Interviewer: The target is a structural protein of prophage PssSM-02.

Target sequence: MSAFYGRTAETALRLITRFGQPVTIRDIKPGEYDPETGSSGPETVTEQTAQGILLDFTGLEFQNNSLIKQGDKKLKVAAQGLEWAPDLLNKVVIQGRTWSIVPPLKEINPAGTPILYELQVRS

Starting minibinder: DSTAEELIGLKPDALTEEGREVLRRLMSIHLEALKRVAPIEEYERTKARFAKVIEQVDAAANN

The two are predicted to dock like this:
């Protein structure tokens, strides 16, 4: 079935590209701490570009999950073409607006084939 | 050449439960997106086509 999941990943990318927009996933690592000086070096920033679609939470979803706050969005990100897996500490930039990722973060990777990431995002 | 036709064409003869779940998930995303931008008739038609595919895939898994 790996061919099926490979085709599925391609279709997910086309679907999300059709209805969504480019997103930048930003990883910011703090500088190394120096205990002798009590200070840290400069941050390291790594970025990658992906395709994502922002979707609204429904009123029912809000009602059923108190962890969803006003202004939160669902972000579906195609996994194909990503250089690295997004995590909860990353930021997402969409049309100049920066979003934080809040739990939950779901990776959809059947049989080890990454298809998409489903994120809850907050700005 | 719509993404709806691609999703309909993804069904193999026998999907695992994991494969069926992925297919449902992508179809759900497609419908949620389509509801925002398409006429109600197109949305309902696509929804019905997706439901038929899922029914066929579920029936094949039970046989």

All structures and outcomes here are model predictions, and experiments might show something different.

The first trial changes the binder's glutamate 6 to histidine, valine 22 to tyrosine and arginine 25 to tyrosine. What happens?

Designer: Computed binding goes down sharply, and no reliable pose emerges. In the starting design, Glu6 and Arg25 form salt bridges with the target's Arg14 and Glu118, while Val22 rests against its Pro110 and Ile115. Losing the charge pairs or crowding the site with rings could each be responsible.

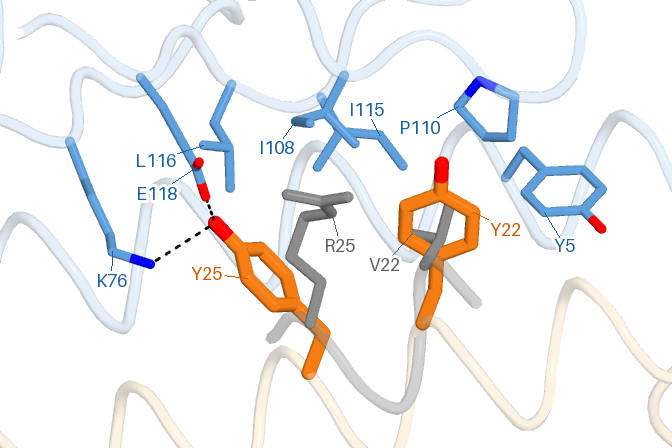
Valine 22 and arginine 25 to tyrosine, with old side chains gray, new ones orange and target residues, including Pro110, Ile115 and Glu118, blue. These views use one predicted model apiece and draw its polar contacts as dashes; some don't hold up in repeat predictions, and the text doesn't count them.

Interviewer: What about threonine 3 to methionine, isoleucine 29 to lysine and glutamate 32 to glutamine?

Designer: The set is predicted to be severely damaging, and the binder's placement is uncertain. Ile29 ordinarily touches the target's Leu15, Lys76 and Leu116, a plausibly poor setting for another positive charge. The substitutions also remove Glu32's salt bridge to target Lys74 and the Thr3 hydroxyl near target Arg18.

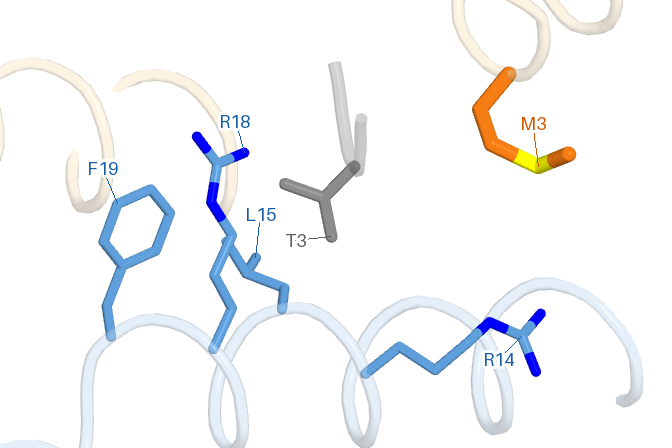
Threonine 3 to methionine, laid onto the earlier pose beside target Arg14, Leu15, Arg18 and Phe19.

Interviewer: Suppose leucine 10 goes to proline, alanine 14 to glutamate and arginine 25 to tryptophan.

Designer: That variant is far inferior by the score. The pose shifts, with Trp25 lying against the target's Ile16, Ile53, Lys76 and Leu116 and the bridge to Glu118 gone. Pro10 touches target Phe4 instead of Arg7, Thr8 and Thr11, and Glu14 only grazes target Tyr5. The new contacts apparently cannot make up for the old arrangement.

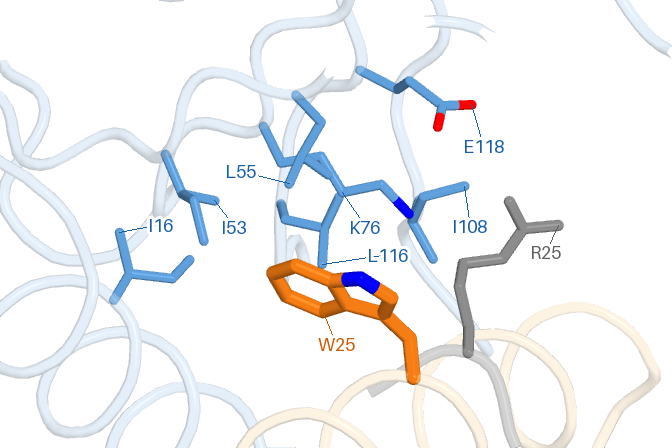
Arginine 25 to tryptophan among target Ile16, Ile53, Lys76, Leu116 and Glu118.

Interviewer: How does leucine 23 to isoleucine fare alone?

Designer: It is predicted to be tolerated, with essentially no change. Leu23 has no consistent partner, whereas Ile23 reaches the target's Phe4. That nonpolar contact brings no clear benefit here, so the starting design remains the parent sequence.

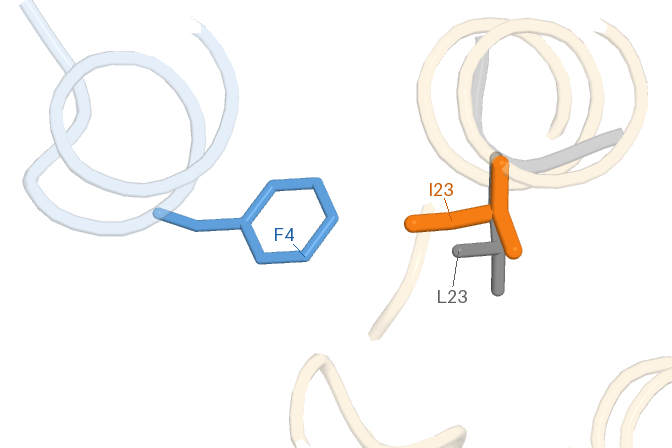
Leucine 23 to isoleucine beside target Phe4.

Interviewer: And serine 2 to valine, glutamate 6 to arginine and leucine 10 to methionine?

Designer: Computed binding goes down. Arg6 puts a positive charge beside the target's Arg14, where glutamate supplied a negative one, so repulsion is a reasonable suspect. However, Met10 also trades leucine's contacts for target Phe4, and binder Thr3 loses its hydrogen bond to target Arg18. Val2 makes no lasting contact.

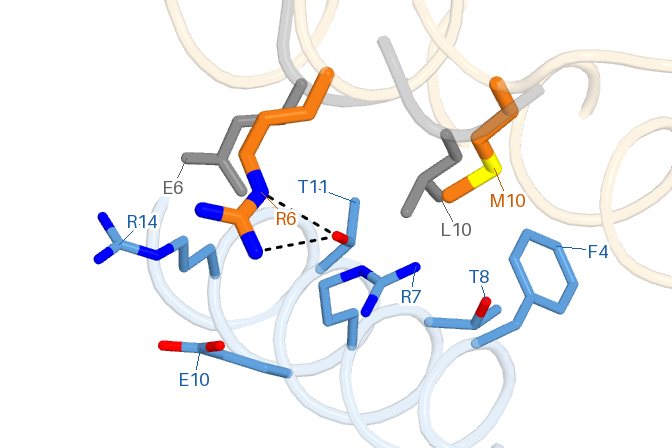
Leucine 10 to methionine and glutamate 6 to arginine near target Phe4, Arg7, Thr11 and Arg14.

Interviewer: What comes of glutamate 6 to glutamine, leucine 10 to alanine and leucine 34 to isoleucine?

Designer: By the score, this is inferior to the parent sequence. Neither Gln6 nor Ala10 keeps a steady hold on the target, although binder Leu7 picks up target Arg7 and Thr8. Ile34 still meets target Phe19. I suspect the missing charge and shortened side chain, but the trial cannot separate them.

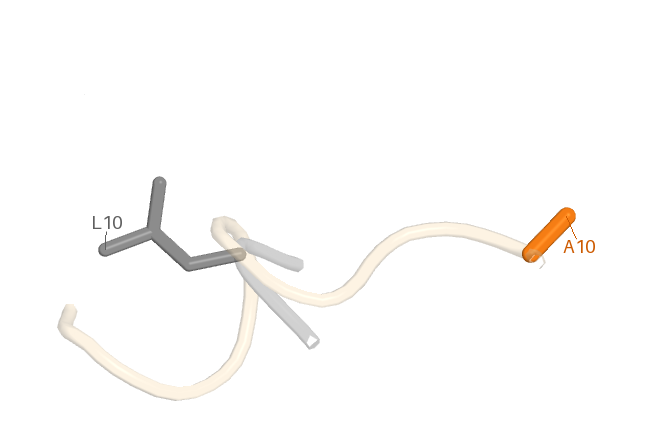
Leucine 10 to alanine, with the old binder laid onto the new pose and no target residue close enough to draw.

Interviewer: Take leucine 10 to asparagine, glutamate 18 to tryptophan and glycine 19 to leucine.

Designer: Together they are predicted to be very damaging, leaving no trustworthy pose. In the parent sequence, Glu18 lies against the target's Pro110, and Gly19 sits close enough to target Tyr5 for a backbone hydrogen bond. Large replacements may not fit there, and asparagine also makes position 10 polar.

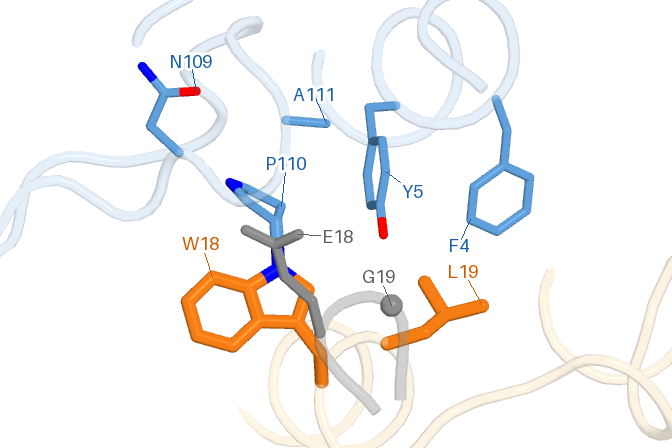
Glutamate 18 to tryptophan and glycine 19 to leucine near target Phe4, Tyr5 and Pro110.

Interviewer: What does glycine 19 to alanine do?

Designer: Computed binding goes up, and this becomes the parent sequence. Ala19 keeps the backbone hydrogen bond to target Tyr5 and now nestles against both that residue and Phe4. Its methyl group probably fills a small gap, and alanine generally suits a helix better than glycine. The preceding binder loop adjusts too: Asp13 gains a salt bridge to target Arg7, while Thr16 loses its hydrogen bond to Tyr5.

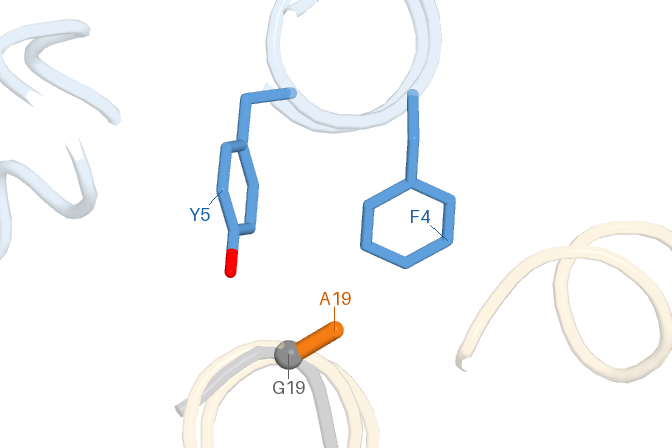
Glycine 19 to alanine beside target Phe4 and Tyr5.

Interviewer: With Ala19 in place, what about threonine 3 to isoleucine, glutamate 32 to glycine and arginine 36 to phenylalanine?

Designer: The combination is predicted to be damaging. Ile3 still touches the target's Leu15 and Arg18, but Gly32 and Phe36 have no stable partners. That sacrifices the salt bridge to target Lys74 and the hydrogen bond to the backbone of target Leu54. Glycine may also loosen the binder's second helix.

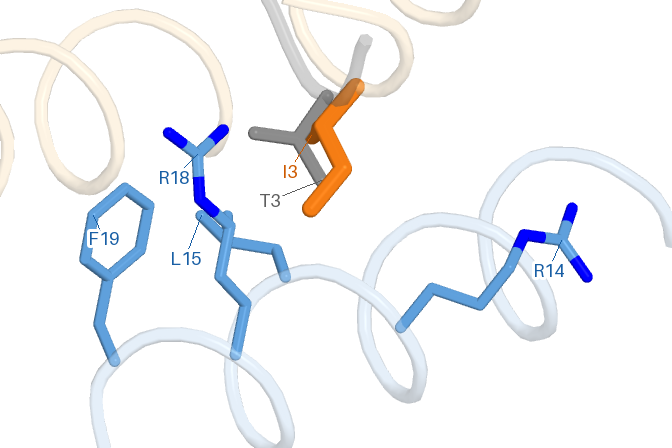
Threonine 3 to isoleucine near target Arg14, Leu15, Arg18 and Phe19.

Interviewer: And aspartate 13 to asparagine, arginine 25 to methionine and alanine 33 to glutamine?

Designer: Computed binding drops steeply, and the complex cannot be modelled with confidence. Asp13 and Arg25 give up the charges that pair with the target's Arg7 and Glu118. Glutamine may also be too large where Ala33 meets target Phe19. Any of these could contribute.

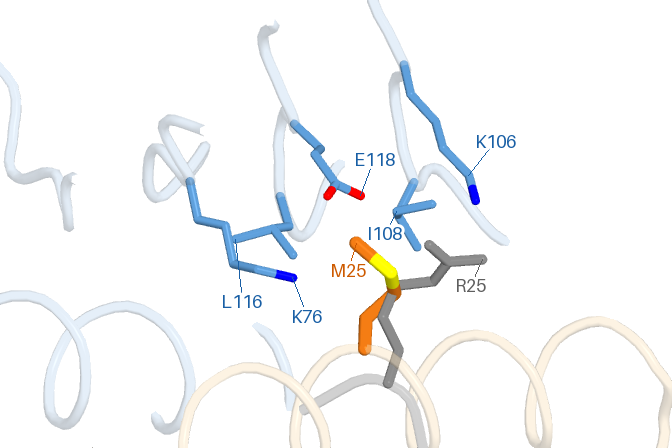
Arginine 25 to methionine near target Lys106, Ile108 and Glu118.

Interviewer: How do threonine 3 to valine, leucine 23 to isoleucine and leucine 34 to tyrosine turn out?

Designer: They are superior by the score, and all carry forward into the new parent sequence. Val3 gives up a hydrogen bond but lies against the target's Arg14, Leu15 and Arg18; arginine's long carbon stem can accommodate a nonpolar neighbor. Ile23 reaches target Phe4, and Tyr34 sets a ring against target Phe19. In the binder loop, Lys11 gains a backbone hydrogen bond to target Arg7 and Pro12 meets Phe4, while Asp13 loses its bridge. No single substitution can claim the gain, and Ile23 alone was neutral earlier.

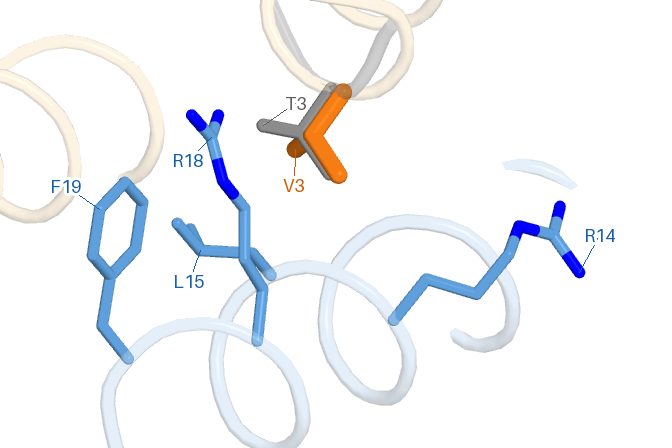
Threonine 3 to valine beside target Arg14, Leu15, Arg18 and Phe19.

Interviewer: What follows from aspartate 13 to glutamate?

Designer: Computed binding goes down. Asp13 now only skims the target, whereas the longer Glu13 touches target Phe4 and forms a salt bridge with Arg7. Yet the binder's Lys11 loses its backbone bond to Arg7, and Pro12 leaves Phe4. That loop arrangement seems to be worth more than the added charge pair.

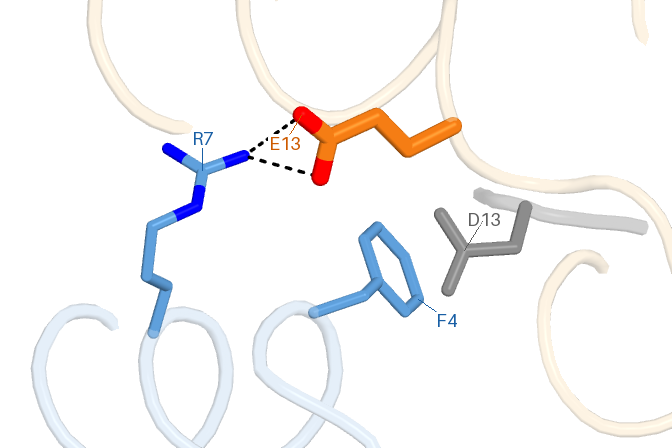
Aspartate 13 to glutamate near target Phe4 and Arg7, with the old binder laid onto the new pose.

Interviewer: Consider valine 3 to threonine, isoleucine 23 to leucine and histidine 30 to phenylalanine.

Designer: The result is inferior by the score. Thr3 recovers its hydrogen bond to target Arg18, but Leu23 loses target Phe4, and binder Lys11 loses its bond to target Arg7. Phe30 touches the target's Leu15 and Phe19 just as histidine does. Because it accompanies the two reversions, its own effect is unknown.

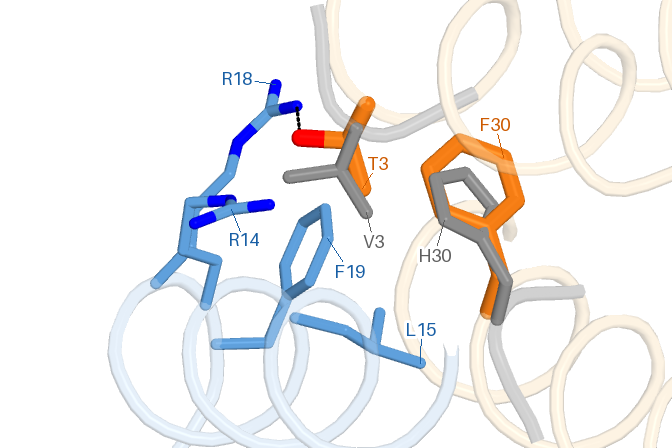
Histidine 30 to phenylalanine and valine 3 to threonine near target Arg14, Leu15, Arg18 and Phe19.

Interviewer: What about valine 22 to threonine?

Designer: Computed binding holds about level, and the parent sequence keeps valine. Thr22 contacts the target's Tyr5 instead of Pro110, while binder Ala19 stops packing against Tyr5 and Leu10 leaves target Phe4. Threonine's similar size and branching may explain why it is accepted.

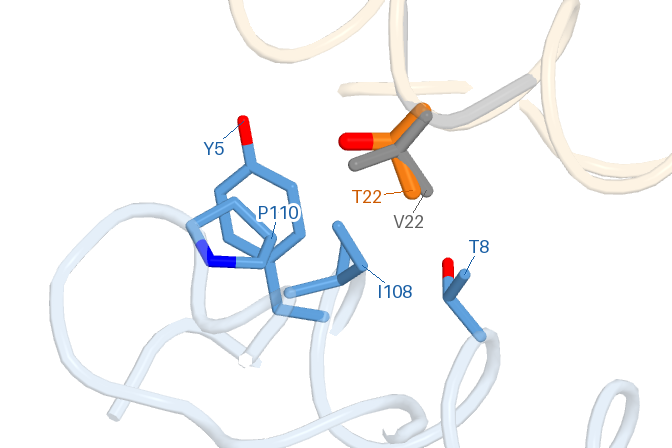
Valine 22 to threonine near target Tyr5, Thr8, Ile108 and Pro110.

Interviewer: And tyrosine 43 to phenylalanine?

Designer: It is predicted to be tolerated, without a gain, and is not kept. Neither side chain, on the binder's third helix, consistently touches the target, so the hydroxyl appears dispensable.

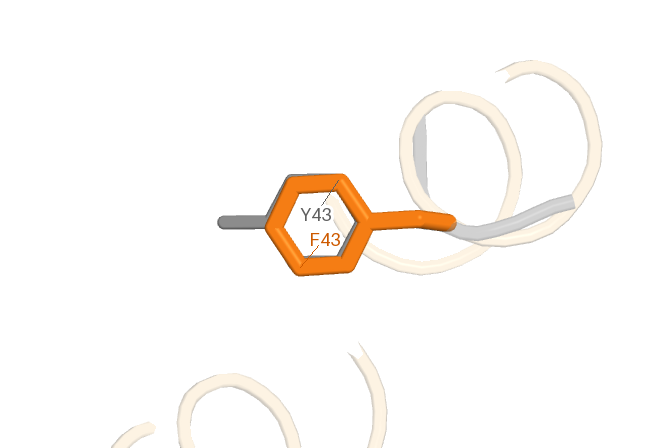
Tyrosine 43 to phenylalanine, with no target residue near enough to draw.

Interviewer: How does aspartate 13 to proline do?

Designer: It is far inferior by the score. Pro13 touches the target's Met1, but binder Lys11 loses its backbone bond to target Arg7, as it does with Glu13. Binder Asp1 also loses its salt bridge to target Arg18, and Val3 leaves target Arg14. Proline's constrained backbone may distort the loop and disturb the first helix.

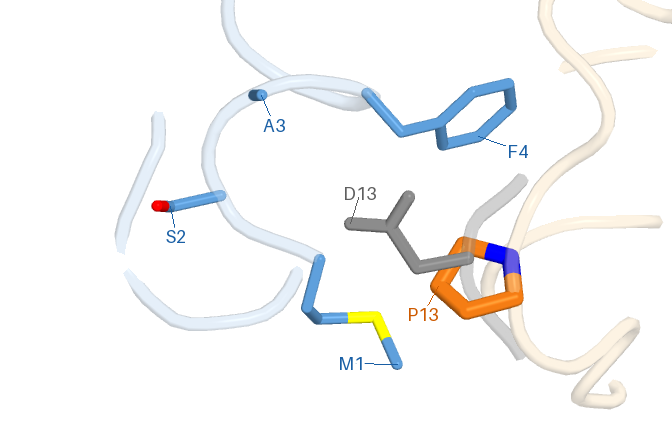
Aspartate 13 to proline near target Met1, Ser2, Ala3 and Phe4.

Interviewer: Which design is best overall?

Designer: The one carrying Val3, Ala19, Ile23 and Tyr34. It is superior to the start by the score, and its interface is predicted with confidence.

Final sequence: DSVAEELIGLKPDALTEEAREVIRRLMSIHLEAYKRVAPIEEYERTKARFAKVIEQVDAAANN

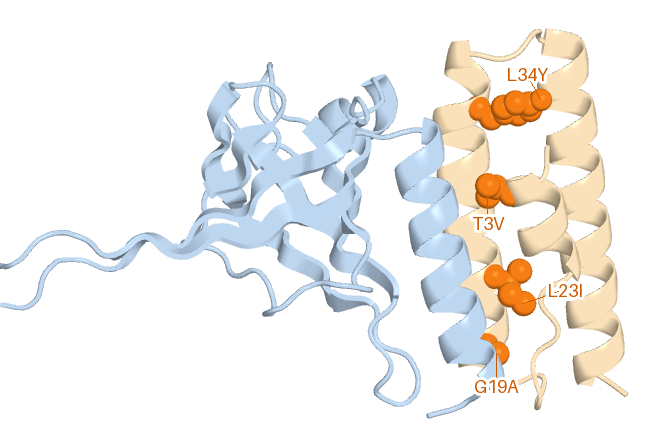
The final complex, with the target pale blue, the binder pale orange and side chains that differ from the start as orange spheres.

Interviewer: What does this target want from a binder?

Designer: The predictions favor closely fitting, largely nonpolar side chains along the target's helical face. Binder Ala19, the only individually demonstrated gain, sits against target Phe4 and Tyr5, with Leu10, Pro12 and Ile23 also around Phe4. Binder Val3, Leu26, Ile29 and His30 cover target Leu15, while His30, Ala33 and Tyr34 meet target Phe19.

They also favor keeping complementary charges: binder Asp1, Glu6, Arg25, Glu32 and Arg36 pair with target Arg18, Arg14, Glu118, Lys74 and Asp56, respectively. Support for these comes from the modelled contacts and combined substitutions, so their individual worth is uncertain.

Position 22 accepts valine or threonine, and position 13 does best as aspartate among the residues tried, probably by preserving the loop's backbone bond to target Arg7. The predictions argue against glutamate or proline at 13 and, more tentatively, against bulky residues at 19 or 22, a positive charge at 6 or 29, and giving up Leu10 or Arg25.